Tuning an antibody against ferrous iron transport protein A

The starting design was an antibody Fv that sat against ferrous iron transport protein A from Pseudomonadota, using loops from both its heavy chain (HC) and its light chain (LC). Every structure and binding outcome here was computed, and nothing was measured.

Target sequence: MQLRDMKPGQRGVVKGFLPGNTEYRKKLFSLGVLPNTRFEVTRVAPLGDPVEIKLRGSFISVRKAEIEIIDVRPL

Starting design: VH: QITLKESGPTLVKPTQTLTLTCTFSGFLFGESNAIASWIRQPPGKALEWLASINSINVKDNNPSLKSRLTVTKDTSKNQVVLTMTNMDPVDTATYYCARGSFNYTSISPFGVWGQGTLVTVSS VL: DIQMTQSPSSLSTSVGDRVTITCRASQGIDNDLAWYQQKPGKAPKLLIYAASSLASGVASRFSGSGSGTDFTFTISSLQPEDVATYFCQQYFVEHWTFGQGTKLEIK

Numbering runs sequentially along each chain, and antibody residues are tagged HC or LC. The light chain supplied the charge pairs: LC Asp1, Asp30 and Asp32 formed salt bridges with the target's Arg38, Arg73 and Lys15, respectively. LC Glu94 paired with target Arg56 and lay along target residues Asn36 to Arg38, while LC Phe92 and Val93 covered target Val13 and Leu75.

The heavy chain mostly supplied packing. HC Val58 rested against target Leu34 and Arg56, HC Phe102 against target Phe29, and HC Ile107 against target Asn36. HC Tyr104 met target Phe17, Arg25 and Phe29. Each step was compared with the parent sequence, meaning the best design up to that point.

In step 1, HC T105K rendered the antibody a more potent binder in the prediction. The threonine, in CDR-H3, had only grazed target Lys15, Gly16, Phe17 and Pro35, and the lysine was similarly peripheral. Elsewhere, HC Val58 gained packing against target Gly32 and LC Asp30 gained a salt bridge to target Lys15, while HC Tyr104 lost contact with target Phe29. The benefit may therefore have been indirect. The mutation was carried forward.

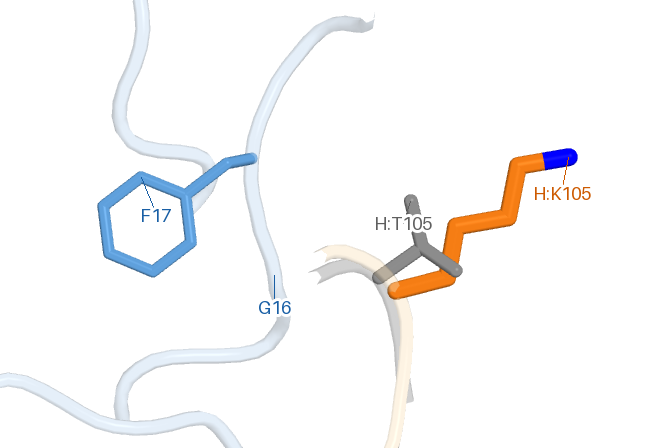
HC T105K near target Gly16 and Phe17, with the old side chain in gray, the new one in orange and target residues in blue. Throughout, dashed lines are the polar contacts of just the one model drawn; the description keeps to bonds found in a majority of the models.

Step 2 tried HC I56L, and predicted binding strength seemed level with the parent's. Both side chains packed against target Phe29 from CDR-H2, suggesting that this hydrophobic contact tolerated either branching pattern. The parent kept its isoleucine.

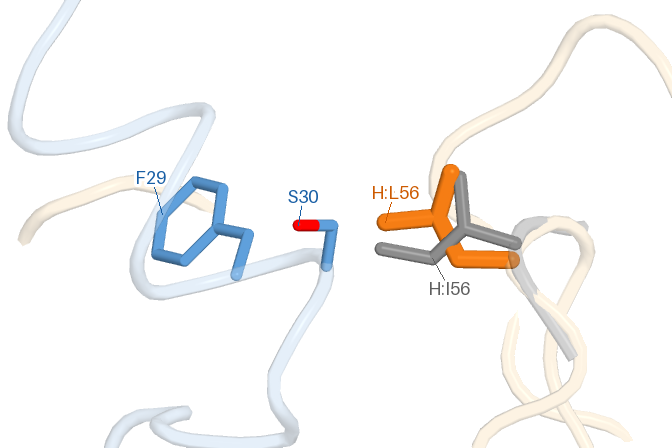
HC I56L beside target Phe29 and Ser30.

Step 3, LC D32Y, gave what was predicted to be a far poorer binder. The aspartate, in CDR-L1, had made a salt bridge to target Lys15 and a hydrogen bond to target Asn36. The variant could not be placed reliably on the target, so its contacts were unknown, though trading a small acid for a bulky neutral ring plausibly spoiled the pairing. It was dropped.

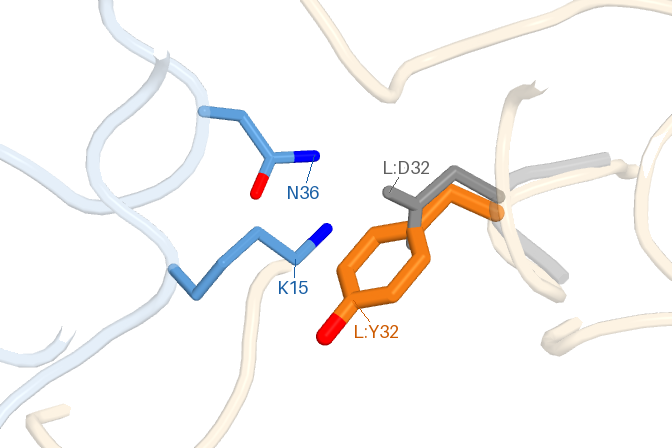
LC D32Y laid onto the earlier design's pose, with target Lys15 and Asn36.

With LC G28L and LC H95V together in step 4, binding was expected to be stronger than the parent's. LC position 28 had no consistent target contact as glycine or leucine, and LC position 95 only brushed target Arg38 as histidine or valine. LC Glu94 even lost a hydrogen bond to that arginine's backbone. The contacts did not explain the gain, and neither mutation could be credited alone. Both joined the parent sequence.

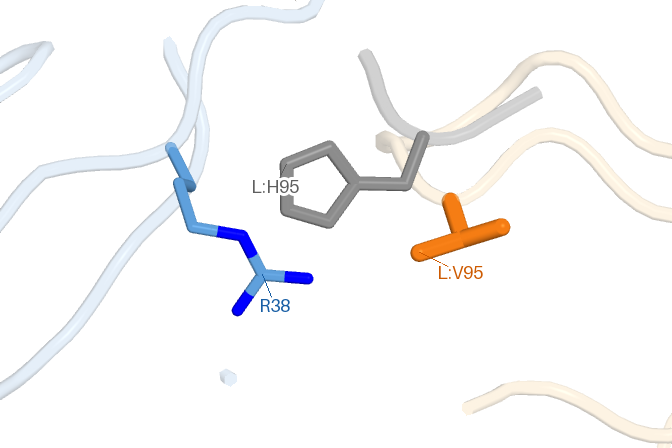
LC H95V beside target Arg38.

In step 5, HC Y104W left the modelled antibody neither more nor less potent at binding. Tryptophan kept the tyrosine's backbone-to-backbone hydrogen bond with target Phe17 and its packing against target Arg25. The larger ring also lay against target Phe17, Leu18 and Pro19, but that extra contact brought no clear advantage, and tyrosine stayed.

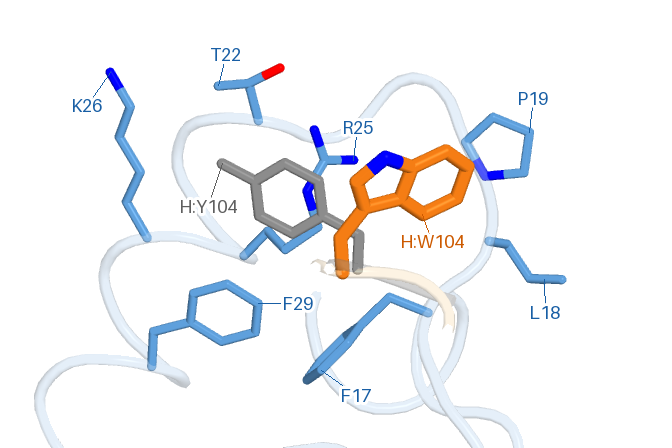
HC Y104W among target Phe17, Leu18, Pro19 and Arg25.

Step 6 combined HC I107Y with LC D32Q, and predicted binding strength fell below the parent's. The isoleucine had packed against target Pro35 and Asn36, whereas tyrosine kept only the latter. Glutamine preserved the aspartate's hydrogen bond to target Asn36 but had no charge to offer target Lys15, which also lost its bridge to LC Asp30. New backbone hydrogen bonds from LC Phe92 and Glu94 apparently did not compensate. Either mutation could have been responsible, and neither was kept.

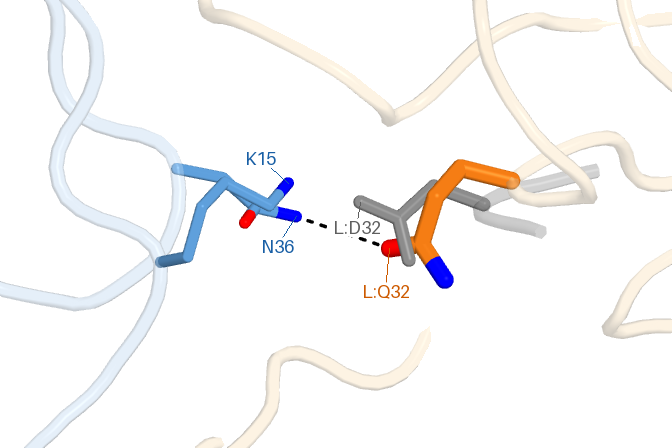
LC D32Q with target Lys15 and Asn36.

HC V58D, in step 7, made for a much poorer predicted binder. The valine had nestled against target Gly32, Leu34 and Arg56, and with aspartate no dependable pose emerged. An acid near an arginine can look attractive, but this spot was partly hydrophobic, and stripping water from a carboxylate there was probably costly. Valine remained.

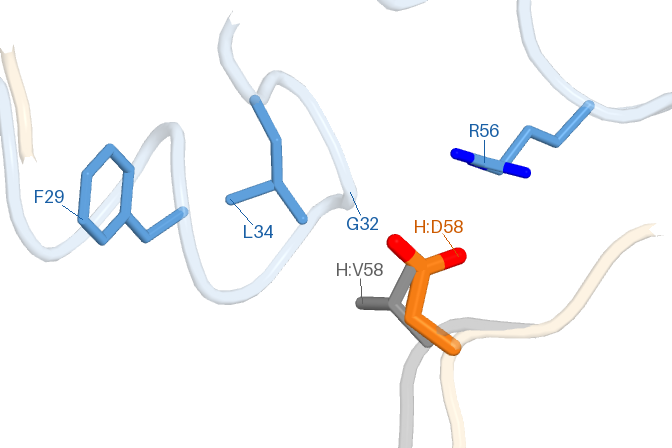
HC V58D with target Phe29, Gly32, Leu34 and Arg56.

For HC Y104Q in step 8, binding was expected to be on par with the parent's. Glutamine retained the backbone bond to target Phe17 and the packing against target Arg25, and added a hydrogen bond to that arginine. An aromatic ring thus seemed dispensable here. The parent sequence was unchanged.

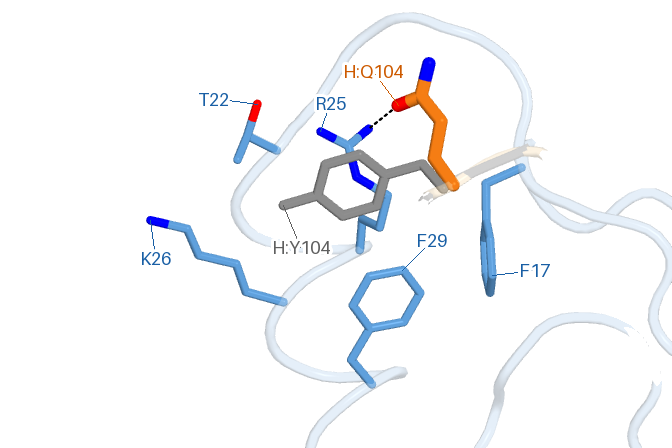
HC Y104Q near target Phe17, Arg25 and Phe29.

In step 9, HC Y104V rendered the antibody less potent at binding in the model. Like tyrosine, valine bonded to the backbone of target Phe17 and touched target Arg25, so the contacts did not account for the drop. Perhaps a short side chain that branches next to the backbone suited the loop less well than the longer tyrosine, tryptophan or glutamine. It was set aside.

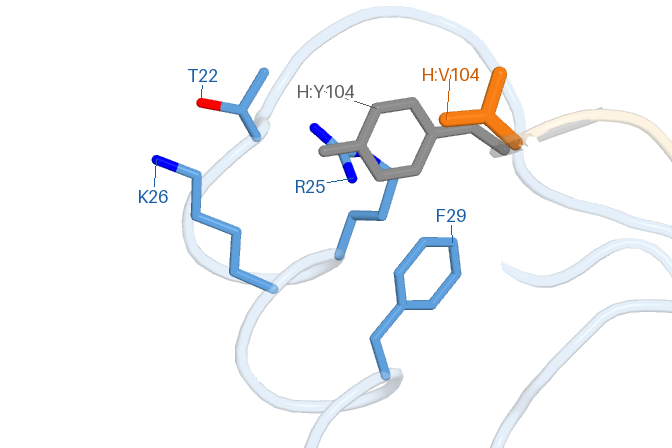
HC Y104V near target Thr22, Arg25, Lys26 and Phe29.

Step 10 introduced LC W96Y, and computed binding strength seemed higher than the parent's. This CDR-L3 tryptophan had touched target Asn36 in the starting design, but by now it had no consistent target contact, and neither did tyrosine. Elsewhere, LC Asp30 gained packing against target Arg73, and LC Phe92 lost a backbone hydrogen bond to target Asn36. The smaller ring may have helped neighboring loops settle, though the contacts gave no clear reason. The mutation entered the parent sequence.

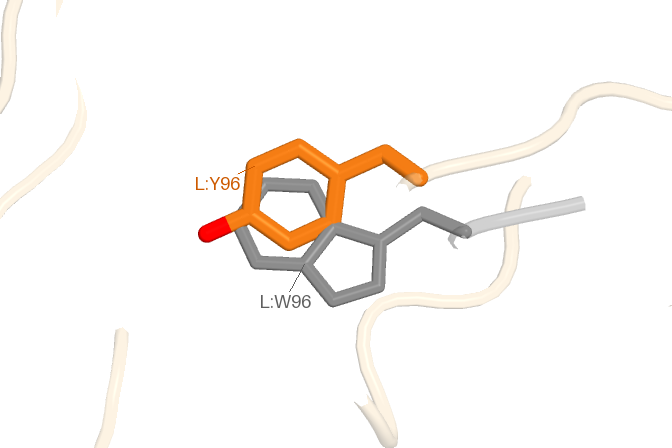
LC W96Y, with no target residue close enough to be drawn.

Step 11, HC S106I, produced a far poorer binder by prediction. The serine had just skimmed target Pro35, while isoleucine packed against both target Pro35 and Asn36. However, neighboring HC Ile107 lost its contact with that asparagine, and the salt bridges from LC Asp30 to target Lys15 and from LC Glu94 to target Arg38 disappeared. The added bulk may have nudged the wider interface out of place. Serine was retained.

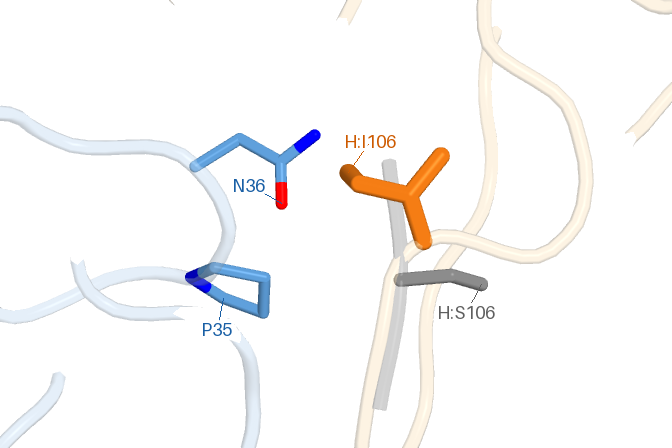
HC S106I beside target Pro35 and Asn36.

With HC V58E and LC D32W in step 12, binding was expected to be far weaker than the parent's. The valine had packed against target Gly32, Leu34 and Arg56, and the aspartate had paired with target Lys15. The variant had no trustworthy pose to inspect. The two effects could not be separated, but each echoed an earlier loss: an acid at HC position 58 and a large ring at LC position 32. Both were discarded.

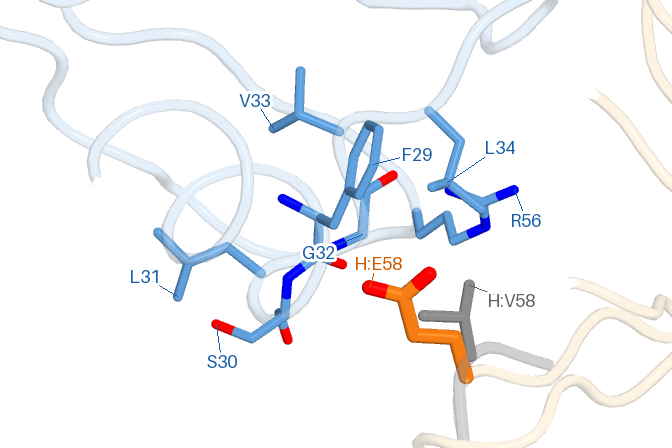
HC V58E laid onto the earlier design's pose, near target Phe29, Gly32, Leu34 and Arg56.

In step 13, HC D60E rendered the antibody far less potent in predicted binding. The CDR-H2 aspartate had both packed against target Arg56 and formed a salt bridge with it, and glutamate kept only the bridge. Meanwhile, LC Glu94 switched its own salt bridge from target Arg38 to Arg56. One extra methylene was apparently enough to rearrange this network of charges, and the parent kept aspartate.

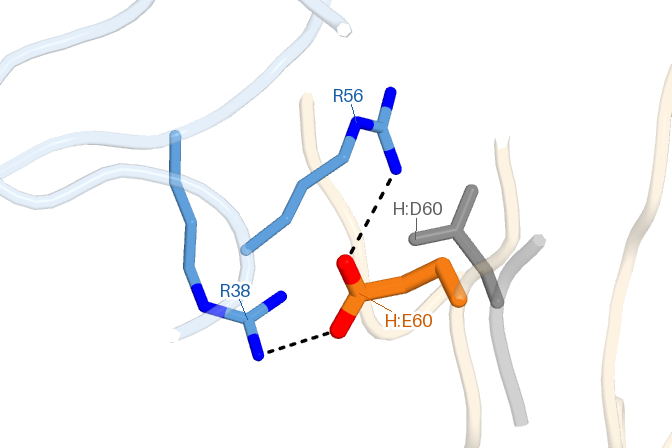
HC D60E with target Arg38 and Arg56.

Step 14 paired HC S106W with LC E94Q, and modelled binding strength came out lower than the parent's. Tryptophan, like serine, hardly touched target Pro35. The glutamate had made a backbone bond with target Asn36, packed against target Thr37 and Arg38, and held that arginine by a salt bridge and a hydrogen bond. Glutamine made just one hydrogen bond, from its backbone to the arginine. That pointed toward the light chain mutation without isolating it. Neither was adopted.

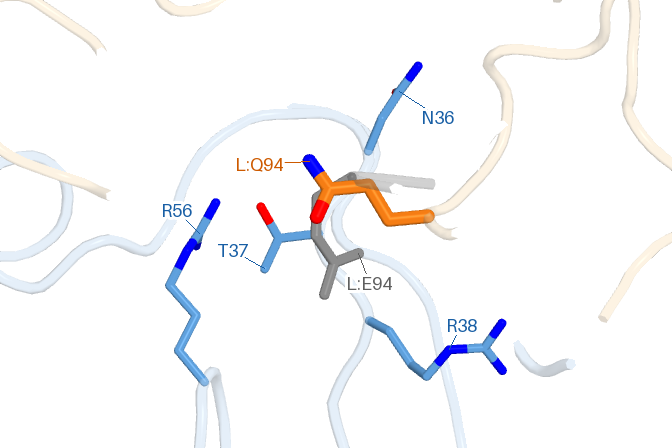
LC E94Q with target Asn36, Thr37, Arg38 and Arg56.

HC I107E, in step 15, yielded a much poorer predicted binder. Glutamate still touched target Asn36 but gave up the isoleucine's packing against target Pro35. LC Asp30 and Glu94 also lost their salt bridges to target Lys15 and Arg38, respectively. A charged group was probably a poor partner for the nonpolar proline ring, and isoleucine stayed.

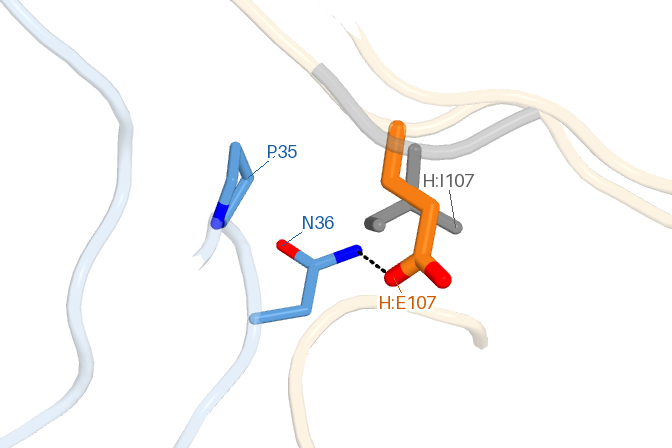
HC I107E beside target Pro35 and Asn36.

For LC D32T in step 16, binding was expected to be weaker than the parent's. Threonine lost the salt bridge to target Lys15 and only grazed target Asn36. Since even a small neutral replacement fell short, the charge itself seemed to matter, with bulk perhaps adding to the larger loss seen for tyrosine. The aspartate was kept.

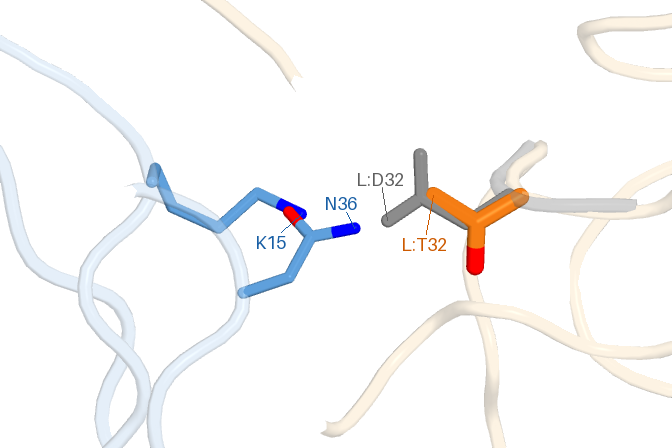
LC D32T with target Lys15 and Asn36.

In step 17, LC E94Y rendered the antibody a far less potent binder in the prediction. Tyrosine made only a backbone hydrogen bond to target Arg38. Gone were the glutamate's salt bridge to that residue, its packing along target Thr37 and Arg38, and its backbone bond to target Asn36. LC Phe92 gained a backbone bond to that asparagine, but this apparently could not replace a well-fitted acid. The mutation was rejected.

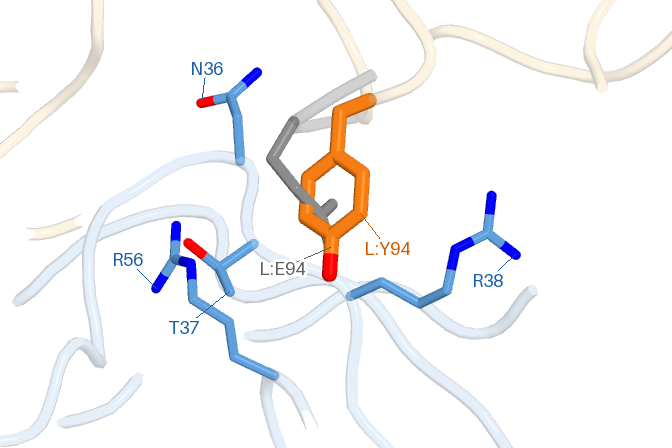
LC E94Y with target Asn36, Thr37, Arg38 and Arg56.

Step 18 tried HC I35L, and predicted binding strength seemed lower than the parent's. Neither residue made a consistent target contact from this CDR-H1 position, so the interface offered no explanation. The change in branching may have disturbed packing within the antibody. The parent sequence stood.

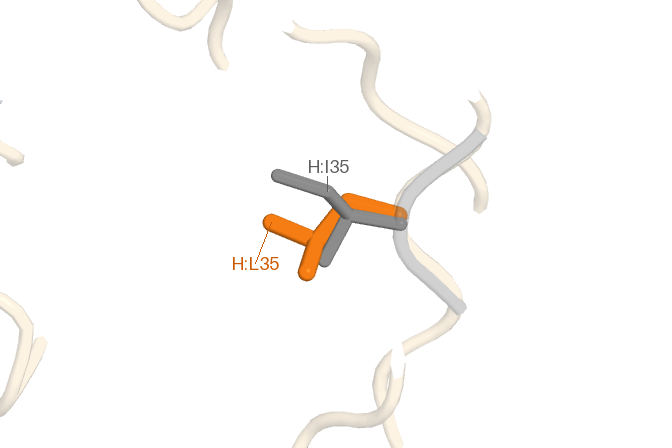
HC I35L, with no target residue close enough to be drawn.

The best design overall was the one from step 10, carrying HC T105K with LC G28L, H95V and W96Y. It was predicted to bind far better than the starting design, and its interface was modelled with confidence.

Final design: VH: QITLKESGPTLVKPTQTLTLTCTFSGFLFGESNAIASWIRQPPGKALEWLASINSINVKDNNPSLKSRLTVTKDTSKNQVVLTMTNMDPVDTATYYCARGSFNYKSISPFGVWGQGTLVTVSS VL: DIQMTQSPSSLSTSVGDRVTITCRASQLIDNDLAWYQQKPGKAPKLLIYAASSLASGVASRFSGSGSGTDFTFTISSLQPEDVATYFCQQYFVEVYTFGQGTKLEIK

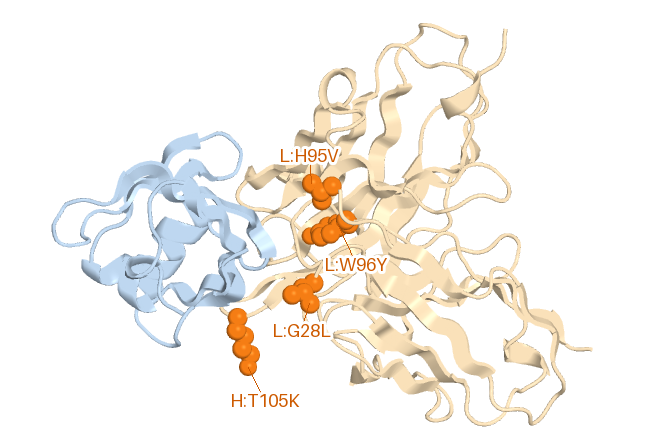
The whole final complex, with the target in pale blue, the antibody in pale orange and the side chains that differ from the start as orange spheres.

Against this target, the predictions favored well-placed acids facing its basic residues: LC Asp32 at target Lys15, LC Asp30 at target Lys15 and Arg73, LC Glu94 at target Arg38, and HC Asp60 at target Arg56. They also favored nonpolar packing, with HC Val58 against target Gly32 and Leu34, HC Ile107 against target Pro35 and Asn36, and isoleucine or leucine at HC position 56 against target Phe29. HC Phe102 and LC Phe92 added aromatic contacts but were never varied. HC position 104 held target Phe17 through its backbone and did about equally well with tyrosine, tryptophan or glutamine.

The predictions argued against neutral residues at LC positions 32 and 94, acids at HC positions 58 and 107, and a longer acid at HC position 60, as well as HC Val104, Ile106 and Leu35. The favored designs kept the central charge pairs and packing residues, and drew their predicted gains from positions that touched the target lightly or not at all.